User: The target is a lectin-like domain-containing protein from Eubacteriales: MTRAFYVSYYDSNIGMNNIVYSKVEDPGRYDRIYQSDLRGWVGQLGYGNDTAWFSNVYKAEESQYLKAVGFYATAPGTSYEIYAVRQTGKESEITEVHEFDRKIFLTDGAFENAGYYTVSFDKKIKKELKLKKGERFAVIVKITTPDTVHPAAIEYDAGDGRTFVDLSDGEGYISADGKVWERVEKKQNCNLCLKAYTAAQ

The starting minibinder is: GLYITLFFKLRKDKEENERIVQKRGENLKKRGFNFDNIKVRYYDEKGEFQEKRMDLDELKKFVKSDKVKEVNGNPLFEFTAEQ

In silico complex, binder last:
Amino acid sequence: MTRAFYVSYYDSNIGMNNIVYSKVEDPGRYDRIYQSDLRGWVGQLGYGNDTAWFSNVYKAEESQYLKAVGFYATAPGTSYEIYAVRQTGKESEITEVHEFDRKIFLTDGAFENAGYYTVSFDKKIKKELKLKKGERFAVIVKITTPDTVHPAAIEYDAGDGRTFVDLSDGEGYISADGKVWERVEKKQNCNLCLKAYTAAQ
Amino acid sequence: GLYITLFFKLRKDKEENERIVQKRGENLKKRGFNFDNIKVRYYDEKGEFQEKRMDLDELKKFVKSDKVKEVNGNPLFEFTAEQ
């Protein structure tokens, strides 16, 4: 498996120039990528401290395994916890507290550099990670980023027709405590930069 | 409440910059974000880092000015608003 490694410029004052490191998986490793963001990290959202929980809900297009999650570390020294939750066959919105309470811990870690990372999962929880076609599922990140008031990376519609954000496929949620969640896309044209990667095997 | 920061890459078309900022301000105000005293961070024409407080009208004038110097080849600023 081949990994690409990139180093660029870091600017502690203006956030768009803070992507100085990316560690990406081989693109051929995954069969599908679920994402709501097309242009990536163009803003940040949070609750006035260094920690927030954020989530995207997707609908599985094929019966495949959830293999990895992709998201931004918005400054050096970011740490994280990653969870998932599945829904099958029932009417529900993930906005209910009980749905997110059924989340399953997948992994945690930390990054030295700001940038975009793909975090893959150990195969030890493989049964819970098998998605069925048509099933809704959520990927959830608890992020802690030093010296920020808004650790979660977002995409925002610039209103110029060239940066148009498609909000129809994603449902993003943010929470201060991982218990009370609020939807972010509806009237703000804002998507959370949080991708899900799946494969048949 | 929420804190939001949006990054802004200034375009050559100053009227487009103003239109985008106006739309962003209106959309954020509908979600309860305050635009009477937003924090704006940028490098000025001398290359010095600046942190200013502005309302939306001041921000619209700001993006039509030539006060933002390029940093790493991009004339950039960011603004932060609170709910």

Where do they meet?

Expert: The binder's first strand pairs with the target strand spanning Val42 to Gly46, and its first helix lies near target Tyr156 and Gln188. All structures and binding outcomes here are computed predictions, not measurements.

User: Binder Ile4 in strand 1 touches target Leu45 and Ile154, helix residue Arg31 salt-bridges target Glu182, and Glu78 in strand 4 hydrogen-bonds target Gly15. Would Ile4Val, Arg31Glu and Glu78Asp make predicted binding worse or better?

Expert: Worse, so the start remains the running best. Val4 loses Ile154, Glu31 approaches the like-charged target Glu185, and Asp78 loses the hydrogen bond. Any could contribute.

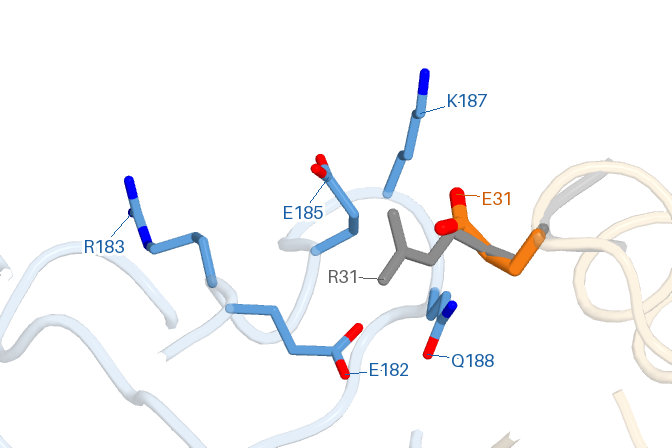
Arg31Glu near target Glu182 and Glu185, with the old side chain gray, the new orange and target residues blue. Dashes in these pictures mark polar contacts in a single prediction; a bond that most other predictions lack is treated as absent in the text.

User: Binder Phe7, in strand 1, rests against target Met16 and Trp41 through Gln44. Is Phe7Glu a predicted gain, loss or wash?

Expert: A loss. Glu7 keeps only the backbone bond to Val42, suggesting the ring's packing matters.

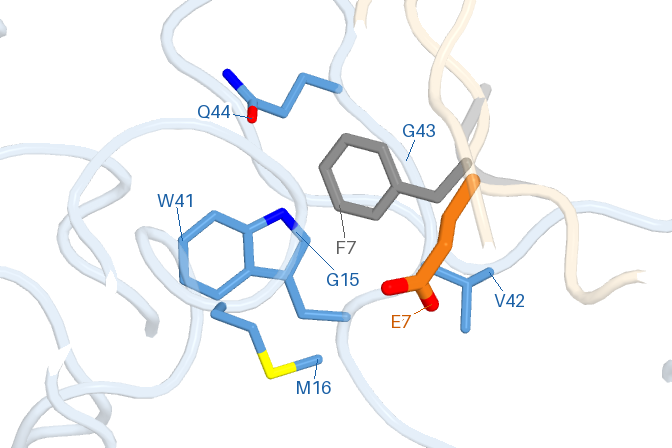
Phe7Glu beside target Met16, Trp41 and Val42.

User: Binder Tyr3, in strand 1, covers target Tyr47, Gly48, Val149 and His150; helix residues Lys23 and Leu28 lack steady contacts. I can only afford predicted improvements. Do Tyr3Val, Lys23Gly and Leu28Thr qualify?

Expert: They don't; predicted binding falls sharply. The pose shifts and Thr28 hydrogen-bonds target Tyr156, but Val3 retains only backbone pairing. Losing the ring may hurt, as may glycine loosening the helix.

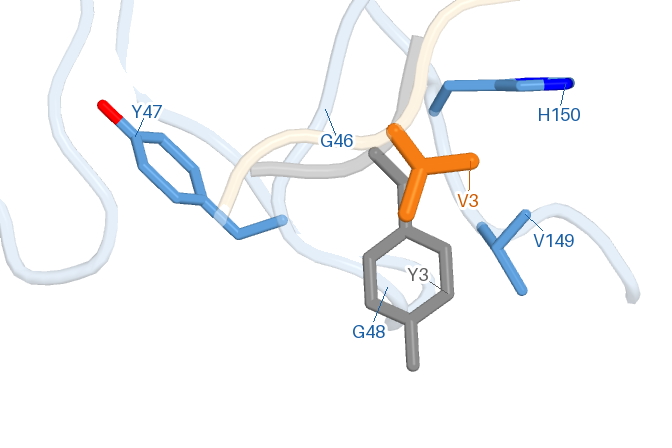
Tyr3Val beside target Tyr47, Val149 and His150.

User: Binder Arg24, in helix 1, touches target Tyr156, Arg31 pairs with target Glu182, and loop residue Phe33 has no steady partner. Estimate whether Arg24Ile, Arg31Ser and Phe33Tyr improve, impair or maintain binding.

Expert: They likely improve it, and this mutant becomes the running best. In a shifted pose, Ile24 meets target Ala158, Ser31 hydrogen-bonds target Lys187's backbone, and Tyr33 hydrogen-bonds target Gln188. Together these may outweigh the lost salt bridge.

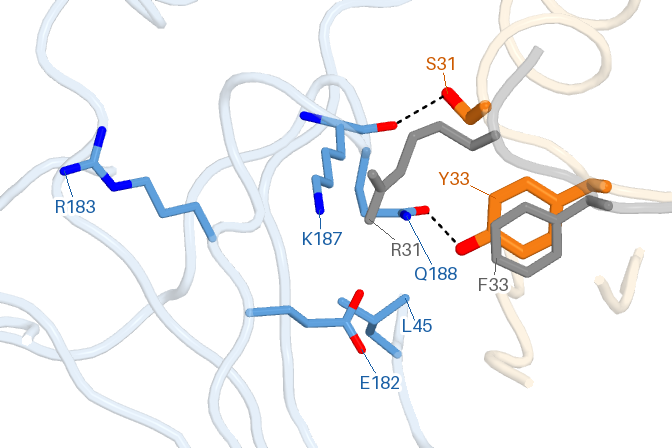
Arg31Ser and Phe33Tyr near target Lys187 and Gln188.

User: Binder loop residue Leu2 touches target Leu45, Tyr47 and Gln188, and Leu6 in strand 1 touches target Tyr156. Binder Arg11 salt-bridges target Asp11, while Leu76 grazes target Gly15. Classify Leu2Phe, Leu6Ile, Arg11Lys and Leu76Lys for predicted affinity: enhancing, neutral or detrimental?

Expert: Detrimental. Phe2 and Ile6 add contacts and Lys11 keeps the salt bridge, so the contacts offer no clear explanation.

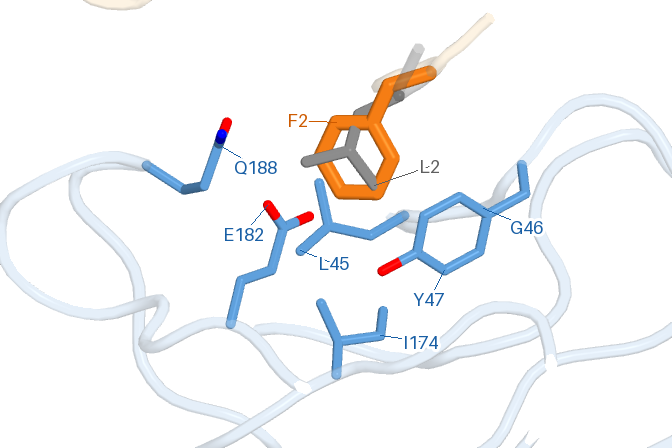
Leu2Phe among target Leu45, Tyr47 and Ile174.

User: Binder helix residues Gly25 and Lys64 lack steady contacts, Asn27 brushes target Asp157, and Thr80 in strand 4 brushes target His150. Would Gly25Ala, Asn27Arg, Lys64Leu and Thr80Glu make predicted binding worse or better?

Expert: Better, giving a new running best. Arg27 salt-bridges Asp157 and bonds to its backbone, while Glu80 hydrogen-bonds His150. The longer side chains plausibly bridge gaps, and Ala25 may steady the helix, though no substitution is isolated.

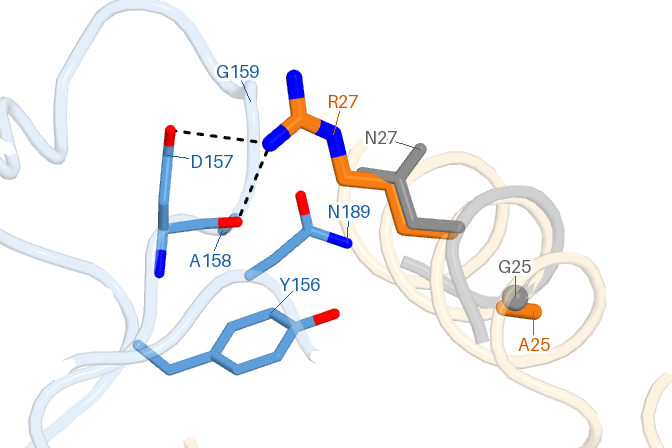
Asn27Arg and Gly25Ala near target Tyr156 and Asp157.

User: Binder Ile4 now nestles against target Leu45, Ile154 and Tyr156. Ile4Arg: predicted gain, loss or wash?

Expert: Loss. Arg4 reaches target Gln188's backbone but leaves Tyr156. This hydrophobic patch probably accommodates charge poorly.

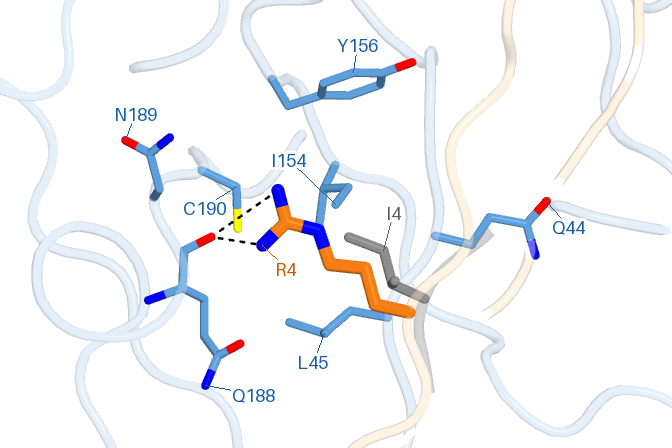
Ile4Arg among target Leu45, Ile154 and Gln188.

User: On the binder, helix residue Arg19 has no steady partner, Lys23 skims target Ala158 to Asp160, and Phe77 in strand 4 skims target Phe5. Do Arg19Gln, Lys23Gln and Phe77Val qualify as a predicted improvement?

Expert: No; predicted binding is about flat, so they aren't kept. Gln23 hydrogen-bonds target Gly159's backbone, perhaps gaining little over bonding to water.

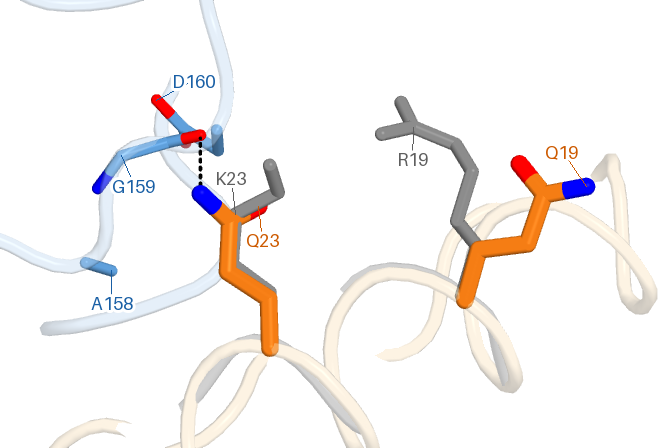
Lys23Gln and Arg19Gln near target Gly159 and Asp160.

User: Binder Leu2 still touches target Leu45, Phe7 spans target Met16 and Trp41 to Gln44, and Ile24 meets target Ile14 and Ala158. What is your estimate for Leu2Gln, Phe7Trp and Ile24Lys?

Expert: They likely impair binding severely. Gln2 gains hydrogen bonds but leaves Leu45, Trp7 loses Met16, Gly43 and Gln44, and Lys24 loses Ile14. The new polar contacts apparently cannot replace that packing.

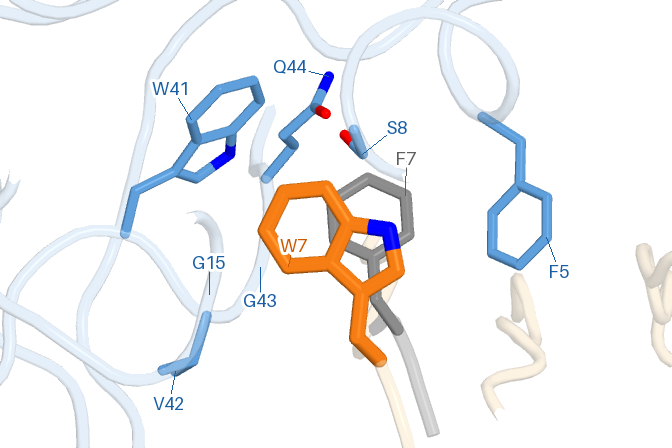
Phe7Trp near target Trp41, Val42 and Gly43.

User: Binder Glu78 now salt-bridges target Arg3 and touches target Phe5. How would you classify Glu78Ile's predicted effect?

Expert: Neutral, and it isn't kept. Ile78 has no steady contact, so that bridge seems dispensable.

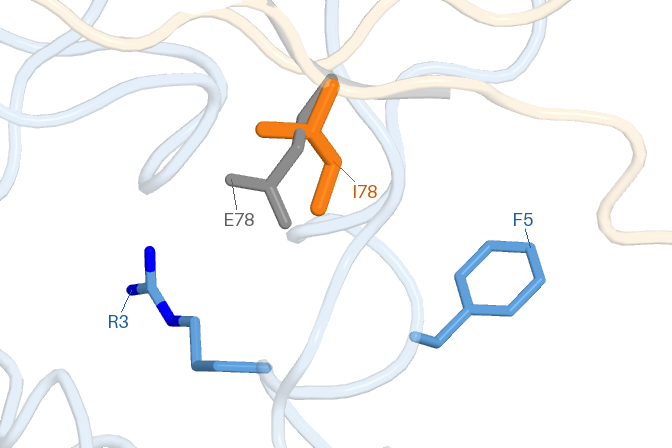
Glu78Ile near target Arg3 and Phe5.

User: Binder Leu2, Phe7 and Lys23 sit as before, and Glu80 bonds to target His150. Would Leu2Tyr, Phe7Trp, Lys23Gln and Glu80Asp make predicted binding worse or better?

Expert: Much worse. Tyr2 and Gln23 gain hydrogen bonds, but Trp7 again loses target Gly43 and Gln44, and the shorter Asp80 hardly reaches His150. Tryptophan may be too bulky here, though it never appears alone.

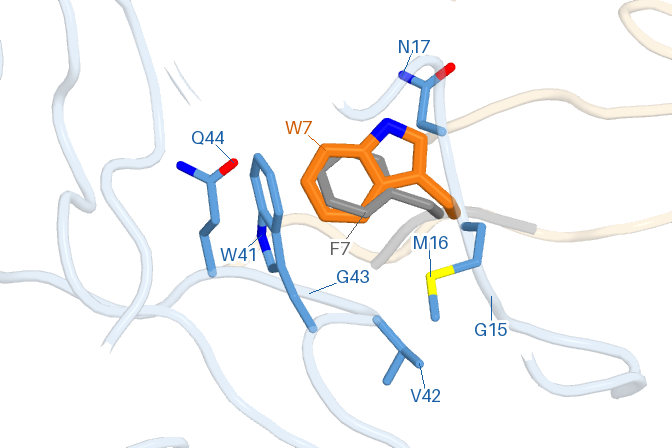
Phe7Trp near target Asn17, Trp41 and Val42.

User: Binder Gly1 grazes target Tyr47, Ile4 fills its hydrophobic patch, Leu6 touches target Tyr156, and Lys23 skims target Gly159. Gly1Ser, Ile4Lys, Leu6Phe and Lys23Tyr: predicted gain, loss or wash?

Expert: A large loss. The pose shifts, Lys4 leaves Tyr156, and Tyr23 bonds to target Asp157 while binder Arg27 loses it. Charge at position 4 is again a suspect.

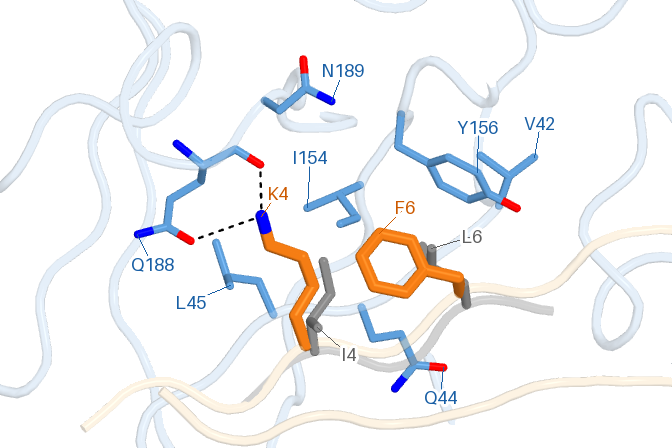
Ile4Lys and Leu6Phe near target Leu45, Ile154 and Tyr156.

User: Binder Phe8, in strand 1, touches target Asn13. Does Phe8Leu earn a place in my budget?

Expert: It doesn't; predicted binding is essentially level. Leu8 loses that contact, which is probably peripheral.

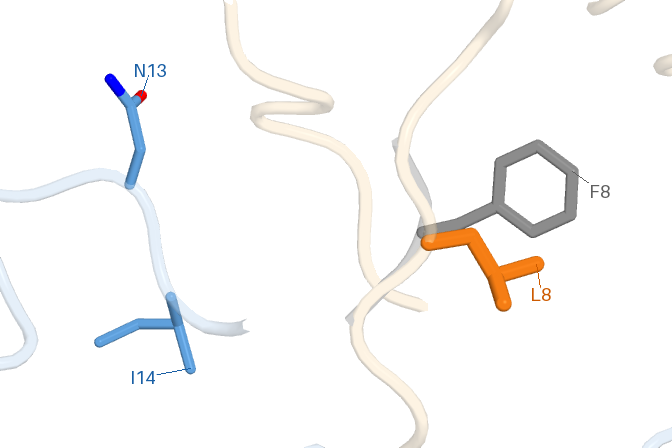
Phe8Leu near target Asn13 and Ile14.

User: Binder Leu2 touches target Leu45, and Glu80 bonds to target His150. In the binder's helix, Glu16 salt-bridges target Arg162 and Ile20 touches target Asn13 and Asp160. Your estimate for Leu2Pro, Glu16Lys, Ile20Thr and Glu80Ser?

Expert: They likely impair binding greatly. Thr20 hydrogen-bonds Asn13, but the substituted positions lose Leu45, Arg162, Asp160 and His150, so the damage may be cumulative.

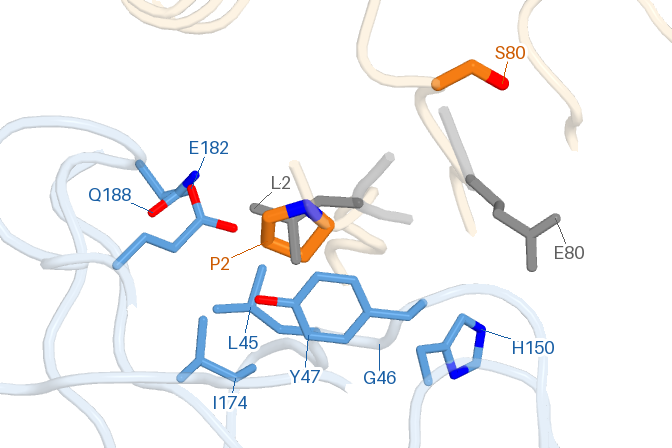
Leu2Pro and Glu80Ser near target Leu45, Tyr47 and His150.

User: Binder Thr5, in strand 1, pairs with target Gln44's backbone and hydrogen-bonds target His150. Is Thr5Leu predicted to be enhancing, neutral or detrimental?

Expert: Enhancing; it becomes the running best. Leu5 keeps the backbone pairing and lies against both Gln44 and His150. Covering more surface seemingly outweighs the lost hydrogen bond.

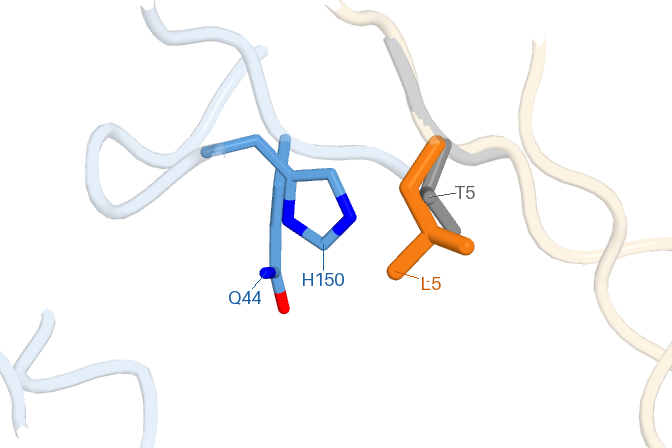
Thr5Leu beside target Gln44 and His150.

User: Binder Tyr3 covers target Tyr47 and His150, Ile4 occupies its patch, Phe7 meets target Trp41 to Gly43, and Tyr33 bonds to target Gln188. Would Tyr3Lys, Ile4Leu, Phe7Met and Tyr33Met make predicted binding worse or better?

Expert: Worse. Leu4 keeps its partners and Met7 reaches target Met16, but Lys3 loses Tyr47 and His150, and Met33 loses the hydrogen bond. Removing aromatic rings may be the cost.

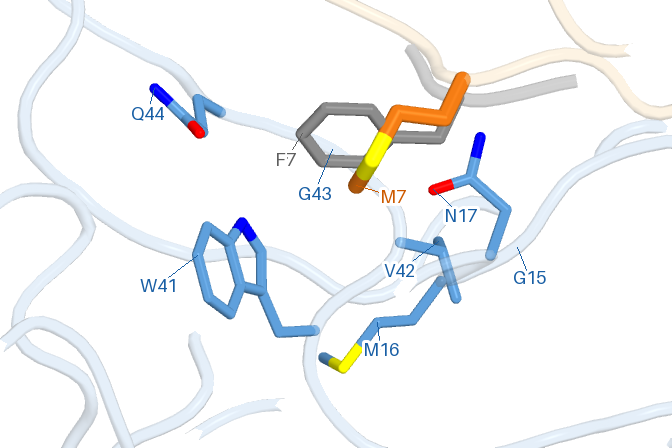
Phe7Met near target Met16, Trp41 and Val42.

User: Binder Leu6 touches target Tyr156, while binder strand residues Tyr42 and Phe77 lack steady target contacts. Leu6Met, Tyr42Glu and Phe77Ala: predicted gain, loss or wash?

Expert: Loss. Met6 keeps Tyr156, but the pose shifts and binder Tyr3 leaves target His150. The contacts explain little; the lost rings might support the binder's fold.

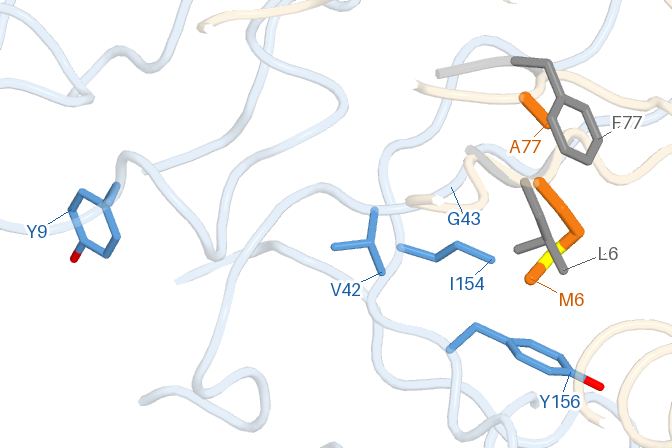
Leu6Met and Phe77Ala, with target Ile154 and Tyr156.

User: Which design is best overall?

Expert: The Thr5Leu mutant, which also carries Arg24Ile, Gly25Ala, Asn27Arg, Arg31Ser, Phe33Tyr, Lys64Leu and Thr80Glu. It is predicted to bind far better than the start, with a confidently modelled interface.

Its sequence is: GLYILLFFKLRKDKEENERIVQKIAERLKKSGYNFDNIKVRYYDEKGEFQEKRMDLDELKKFVLSDKVKEVNGNPLFEFEAEQ

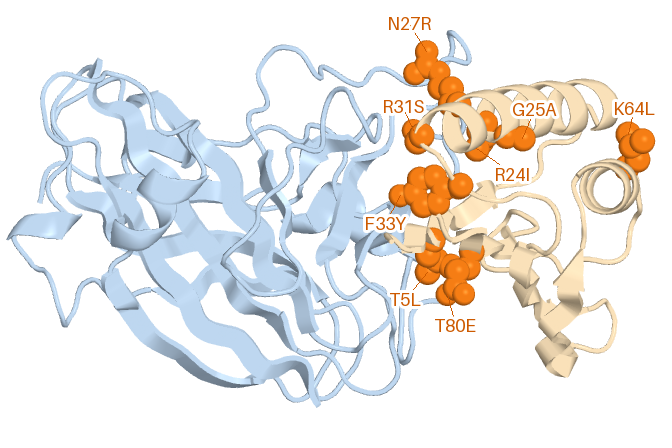
The final complex, with the target pale blue, the binder pale orange and side chains differing from the start as orange spheres.

User: What does this target want from a binder?

Expert: The predictions favor a strand paired with target Val42, Gln44 and Gly46, carrying hydrophobic or aromatic side chains. Single substitutions support binder Ile4 on the Leu45 patch, Leu5 against target His150, and Phe7 beside target Trp41. Combined mutants suggest keeping Leu2, Tyr3 and Leu6.

Around that strand, they favor polar groups that reach their partners: binder Arg27 to target Asp157, Ser31 to target Lys187, Tyr33 to target Gln188, and Glu80 to target His150, all introduced in groups. Binder positions 8 and 78 appear tolerant.

They disfavor the charged residues tried at positions 4 and 7 and, less certainly, tryptophan at 7, losing the ring at 3, and shortening Glu80.